# Shaping a nanobody against a Hyphomicrobiales NAD-binding protein

The surface covered by this nanobody lay mainly on two helical stretches of an NAD-binding protein from Hyphomicrobiales. Alanines and other nonpolar residues made up much of the patch, with charged side chains among them.

Target sequence: MTKLINNVLTVSNLRNIVEAFALAKAAGVDLRALQGALAHSSGGSFILQAIGHKIGPGIAEHIAALNRKDVHAFAEAMRARGLDPATIEEWAISGPDGLPALVNAMTVPTS

Starting nanobody: DVQLVESGGGLVQPGGSLRLSCAASESGFPALQMAWYRQGPGEQRELVAVITVFGTPVYADSVKGRFTISRDNAKNMVYLLMSNLRPEDTAVYYCNRDNEEPWGQGTQVTVSS

Folding the sequences together gives this model.
Amino acid sequence: MTKLINNVLTVSNLRNIVEAFALAKAAGVDLRALQGALAHSSGGSFILQAIGHKIGPGIAEHIAALNRKDVHAFAEAMRARGLDPATIEEWAISGPDGLPALVNAMTVPTS
Amino acid sequence: DVQLVESGGGLVQPGGSLRLSCAASESGFPALQMAWYRQGPGEQRELVAVITVFGTPVYADSVKGRFTISRDNAKNMVYLLMSNLRPEDTAVYYCNRDNEEPWGQGTQVTVSS
């Protein structure tokens, strides 16, 4: 149960990060600098620090697929217990679709 | 990277409408966000509207309620529907995904009688 809860929180955080960083980028904020500033701040997370480091462009889509499986596994476990997780499931499940775009935005620009 | 081409500008009367288009040269491009910016005479380029990879629109206060940003992923298009146009909306309009080079040529919108 603890691992399932950890995983749905991680993917939910990813969903939040993608939206917030999309707006920050449009506003002219350097996303790598923002990532660094949040490393020890209350808005930080382990998943945020992995983007552009452990999670590079070459594995972003694979990680996204694993994250979708993690959200589904959480939802199945909740429904098996008679609990309806629809609200967090719906929010979290869309997050992985934004991971490749976020990773690309946080890697070094071309020459 | 992918070139973005703006179009749809023109001369309109106050209160009029225009739809701007932004075409990407590559299909299926994964962009974190797409945005419209504008630069009026003697002004700095300012953010007008953003649409995120999830399709969430966000607007500058000056255009909220009058402008609508949307995207068509099948056509690799982003649109800005401008309604109830005012002389203050006169500017060159640009689309961009990173708020950085390269910028396109833009499309001129002129609101005047």
């Amino acid at each position: 149960m603890t691992k399932l809860i950890n995983n749905v929180l991680t993917v939910s955080n990813l969903r939040n990060i993608v939206e917030a960083f999309a707006l920050a980028k449009a506003a002219g904020v350097d996303l790598r600098a923002l990532q660094g500033a949040l490393a020890h701040s209350s808005g930080g997370s382990f998943i945020l620090q992995a983007i552009g480091h452990k999670i590079g462009p070459g594995i972003a889509e694979h990680i996204a697929a694993l994250n979708r499986k993690d959200v589904h596994a959480f939802a199945e476990a909740m429904r098996a217990r008679g609990l309806d997780p629809a609200t967090i499931e719906e929010w979290a499940i869309s997050g992985p679709d934004g991971l490749p775009a976020l990773v690309n935005a946080m890697t070094v620009p071309t020459s | 990277d992918v070139q973005l081409v703006e179009s749809g500008g023109g001369l309109v009367q106050p209160g009029g409408s225009l739809r701007l288009s932004c075409a990407a040269s590559e299909s299926g491009f994964p962009a974190l966000q797409m945005a419209w910016y504008r630069q009026g005479p003697g002004e700095q380029r300012e953010l007008v509207a953003v649409i995120t990879v999830f399709g969430t629109p966000v607007y500058a206060d000056s255009v909220k309620g009058r402008f609508t940003i949307s995207r068509d992923n099948a056509k690799n298009m982003v649109y800005l529907l401008m309604s109830n146009l005012r002389p203050e909306d006169t500017a060159v309009y640009y689309c961009n995904r990173d708020n950085e080079e390269p910028w396109g040529q833009g499309t001129q919108v002129t609101v005047s009688s």

All structures and binding outcomes here were predicted by computer, and none came from an experiment. Each mutant was built on the best design so far and compared with it.

## The loops along the R15 to A26 helix

The first mutation, D98T, replaced a CDR3 aspartate that rested against the target's K25. The mutant scored far below the starting design. It had no reliable bound pose, so the cause was uncertain, though threonine both removed a charge near the lysine and added a branch close to the backbone.

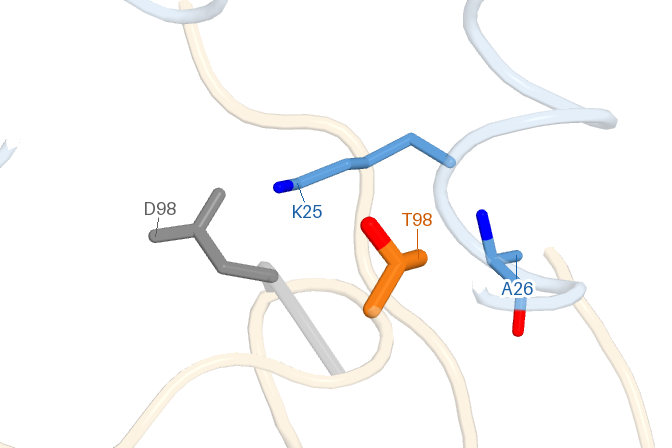
D98T overlaid on the earlier pose near target K25 and A26, with the old side chain gray, the new one orange and target residues blue. Each close-up shows one of several predicted models, with close polar atoms joined by dashes; the text counts only contacts that most of the models share.

In CDR2, T56E changed a threonine that hydrogen-bonded to the target's E19. Predicted binding was much weaker. The model could not place this mutant with confidence, but a glutamate facing another glutamate would plausibly trade the hydrogen bond for repulsion.

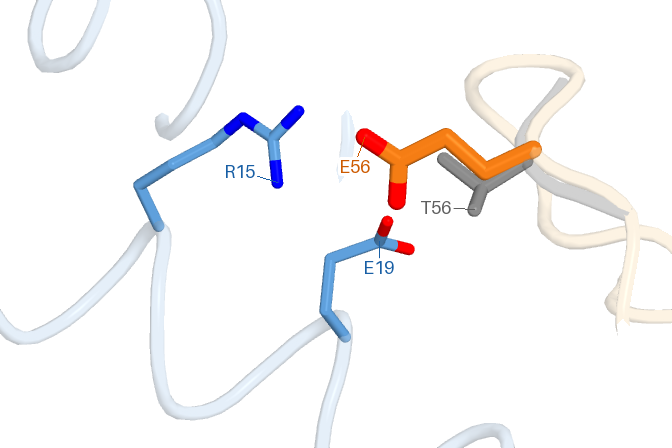
T56E overlaid on the earlier pose, beside target R15 and E19.

L32F enlarged a CDR1 leucine nestled among target A22, A101, L102 and A105. It underperformed badly in silico and gave no dependable pose. The rigid ring may have been too bulky for the space between the helices.

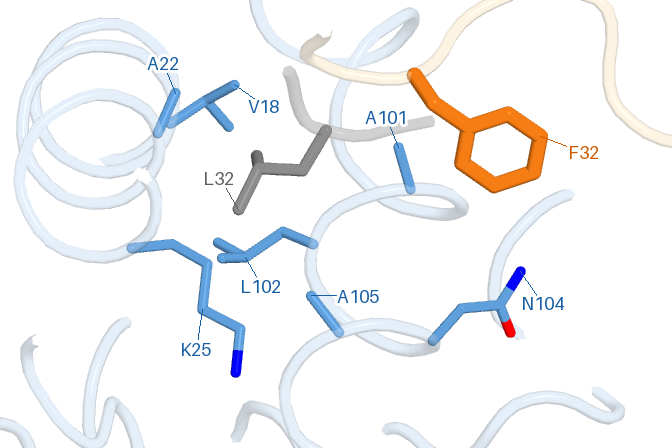
L32F overlaid on the earlier pose, among target A22, A101, L102 and A105.

V58I and D98E came together, altering a CDR2 valine that touched target L23 and the aspartate beside target K25. The pair scored below the starting design. With the pose uncertain, neither the larger isoleucine nor the longer acid could be singled out.

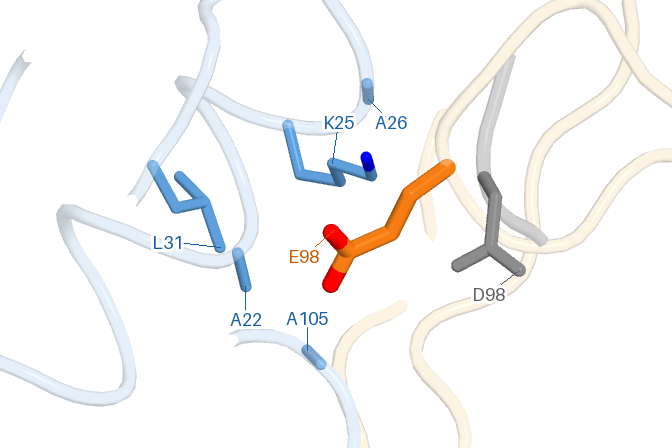
D98E overlaid on the earlier pose, near target K25 and A26.

F54L changed a CDR2 phenylalanine that lay across target R15, V18, E19, S94, G95 and G98. This mutant was predicted to bind far more tightly and became the best design so far. Leucine kept the contacts with R15, V18 and E19 and reached target D97, while the nanobody's V53 now met target A101. A smaller nonpolar side chain probably let the loop settle more comfortably.

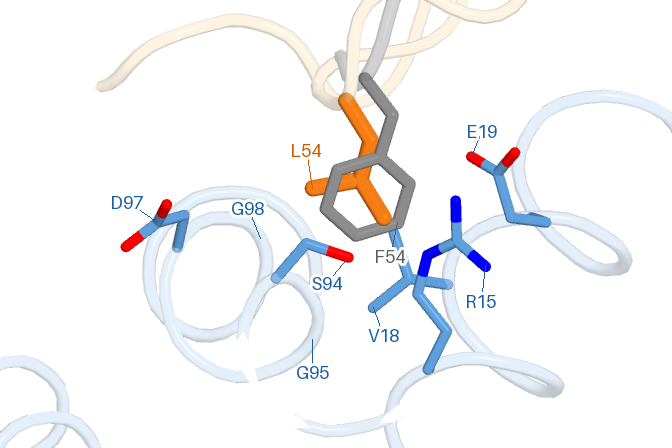
F54L with target R15, V18, E19, S94, G95, D97 and G98.

Q33G removed a CDR1 side chain that touched target A22 and A26, and D98S replaced the aspartate, which by now formed a salt bridge with target K25. Together they outperformed the best design so far in silico, and both were kept. G33 made no lasting contact, whereas S98 lay against K25 and A26 and formed a backbone hydrogen bond to K25. Smaller residues may have allowed a closer approach to the helix, although neither mutation was tested alone.

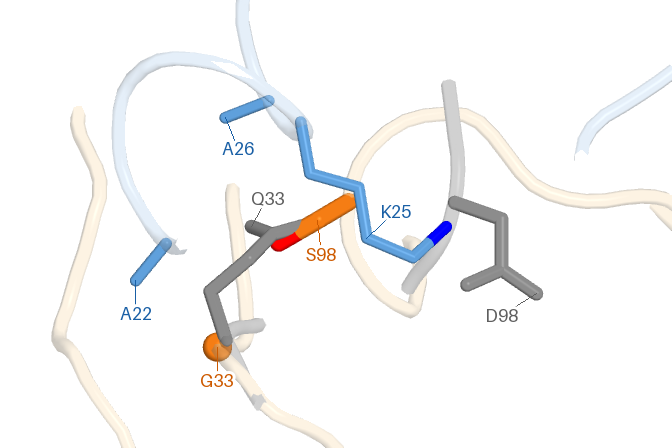
D98S and Q33G beside target A22, K25 and A26.

## CDR1 between the helices, CDR2 beside E19 and L23

F29V and L32R altered a CDR1 phenylalanine touching target N104 and the leucine then lying against target F21, A22, L102 and A105. By the model, this mutant was far less likely to bind. No trustworthy pose emerged. Burying arginine's charge in a nonpolar site was a likely cost, but F29V could also have contributed.

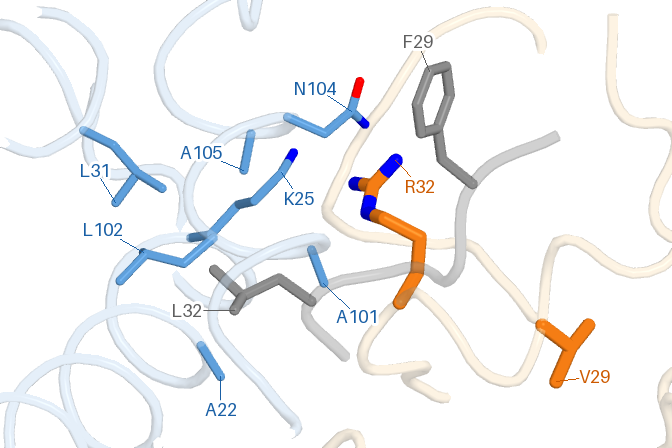
L32R and F29V overlaid on the earlier pose, near target A22, L102, N104 and A105.

T52N replaced a CDR2 threonine that hydrogen-bonded to target E19 and touched A22. The mutation was predicted to be very harmful, and the new contacts could not be established. Asparagine can also donate hydrogen bonds, but its different reach and lack of a methyl group may have spoiled the fit.

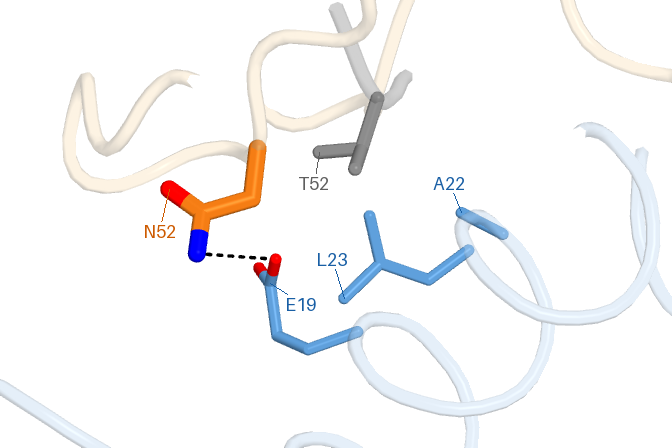
T52N with target E19, A22 and L23.

V58D put an acid in place of the valine resting on target L23. It scored far below the best design so far and lacked a convincing pose. A leucine surface would probably offer nothing to repay stripping water from a carboxylate.

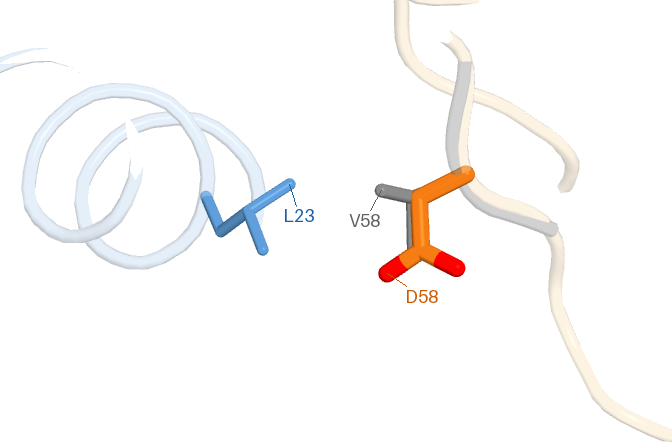
V58D overlaid on the earlier pose, next to target L23.

L32Q placed a neutral, polar side chain where leucine met target F21, A22, L102 and A105. Much weaker binding was predicted. Although the pose was unresolved, the result suggested that this site disfavored polarity even without a charge.

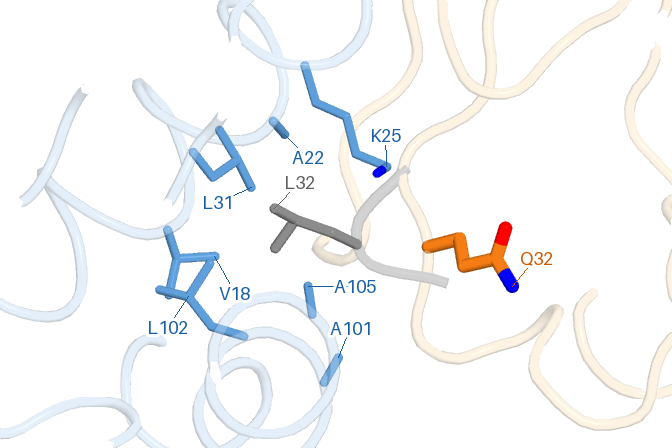
L32Q among target A22, A101, L102 and A105.

F29P exchanged the ring that touched target N104 for proline. The mutant scored above the best design so far, and the mutation was carried forward. P29 still touched N104, while its neighbor P30 gained a backbone hydrogen bond to N104 and a contact with target P100. In CDR3, N99 reached target G28. Proline restricts the backbone, so it may have held CDR1 in a shape that suited the surface.

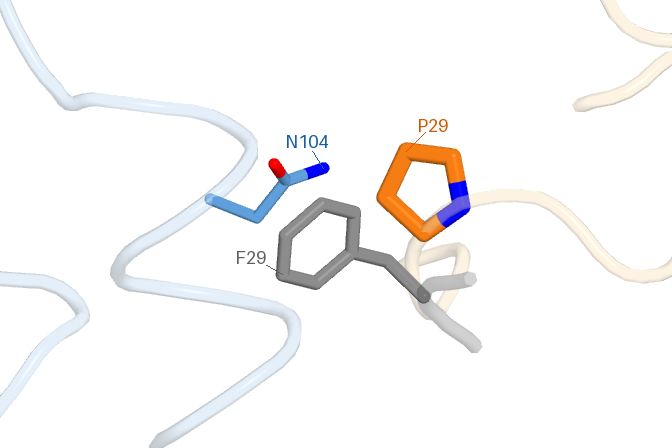
F29P beside target N104.

## The contacts around D97, N104 and L23

L54D introduced a charge where leucine lay against target R15, V18, E19, S94 and D97. It underperformed by a wide margin in silico, with no reliable placement. Despite the nearby arginine, aspartate probably suffered from repulsion by E19 and D97 and from lost nonpolar contact.

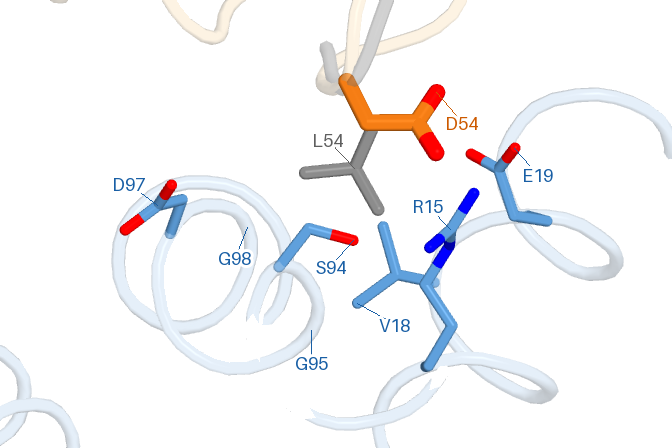
L54D overlaid on the earlier pose, near target R15, V18, E19 and D97.

L32R was then tried alone, replacing the leucine set among target F21, A22, A101, L102 and A105. The model rated it far less likely to bind and settled on no clear pose. Arginine was thus enough for a large predicted loss without F29V, presumably through its length and charge.

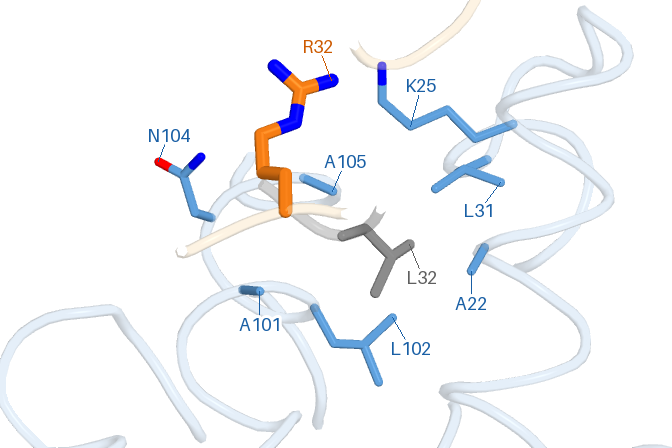
L32R overlaid on the earlier pose, among target A22, A101, L102 and A105.

P29H and V58L changed the proline on target N104 and the valine on target L23. The combination was predicted to be harmful. Both new residues kept those partners, but the nanobody's P30 lost its hydrogen bond to N104 and its contact with target P100. This fitted the idea that P29 shaped the loop, though V58L may have shared the blame.

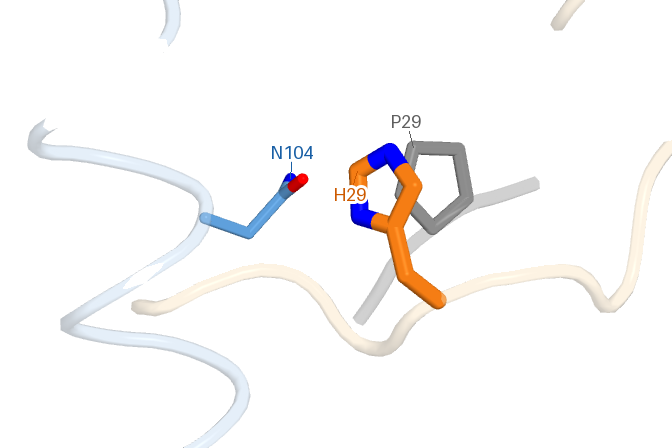
P29H next to target N104.

V58I, this time alone, added a single carbon to the side chain touching target L23. It scored below the best design so far. Isoleucine still touched L23, so the contacts did not explain the loss.

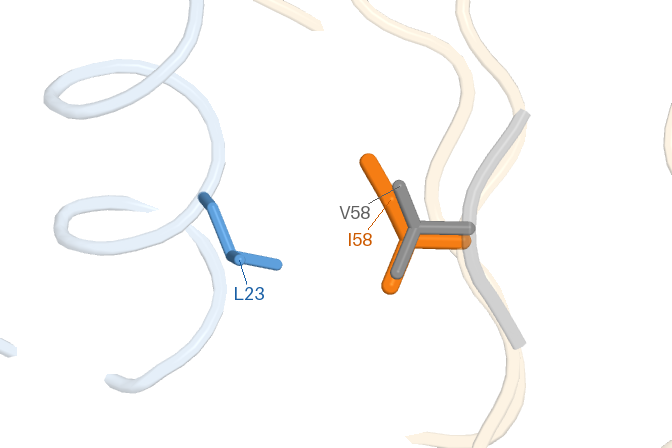
V58I beside target L23.

L54Q substituted an amide for the leucine against target R15, V18, E19, S94 and D97. The mutant was predicted to bind far more weakly. Glutamine kept R15, E19 and S94 and even hydrogen-bonded to the S94 backbone, but it lost V18 and D97, and the nanobody's V53 parted from target A101. The new bond apparently could not make up for the lost packing.

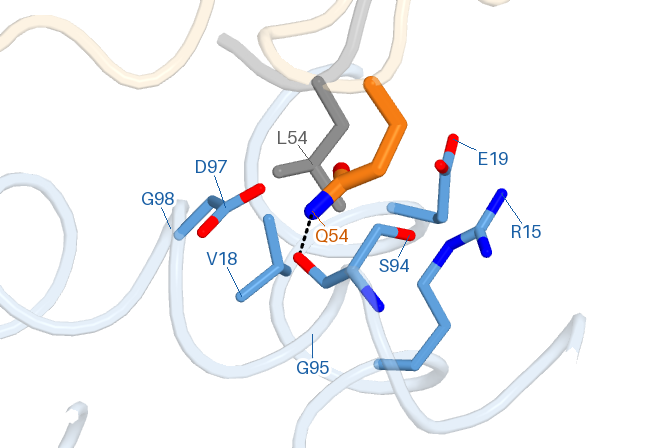
L54Q with target R15, V18, E19, S94 and D97.

## The whole interface

The best design overall carried F29P, Q33G, F54L and D98S. It scored far above the starting nanobody, and its interface was modelled with confidence.

Final nanobody: DVQLVESGGGLVQPGGSLRLSCAASESGPPALGMAWYRQGPGEQRELVAVITVLGTPVYADSVKGRFTISRDNAKNMVYLLMSNLRPEDTAVYYCNRSNEEPWGQGTQVTVSS

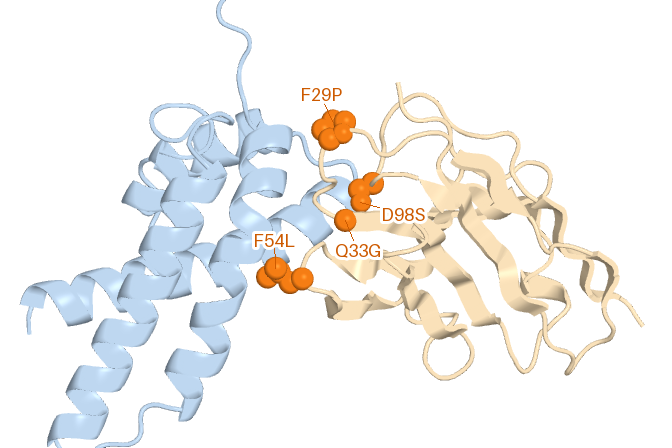
The final complex, with the target pale blue, the nanobody pale orange and side chains that differ from the start as orange spheres.

Against this target, the predictions favored nonpolar side chains of closely matched size: leucine at nanobody position 32 between the helices, leucine at 54 against target V18, and valine at 58 on target L23. They also favored threonines at 52 and 56 as hydrogen-bond partners for target E19, proline at 29 beside target N104, and the small pair of glycine at 33 and serine at 98. The nanobody's Y37, L47 and V50 met target A26, and its E100 formed a salt bridge with target K25, but these positions were never varied.

The predictions argued against charged or polar residues at 32 and 54, aromatic rings at either, acids at 56 or 58, and asparagine at 52. Even the small step from valine to isoleucine at 58 was predicted to weaken binding.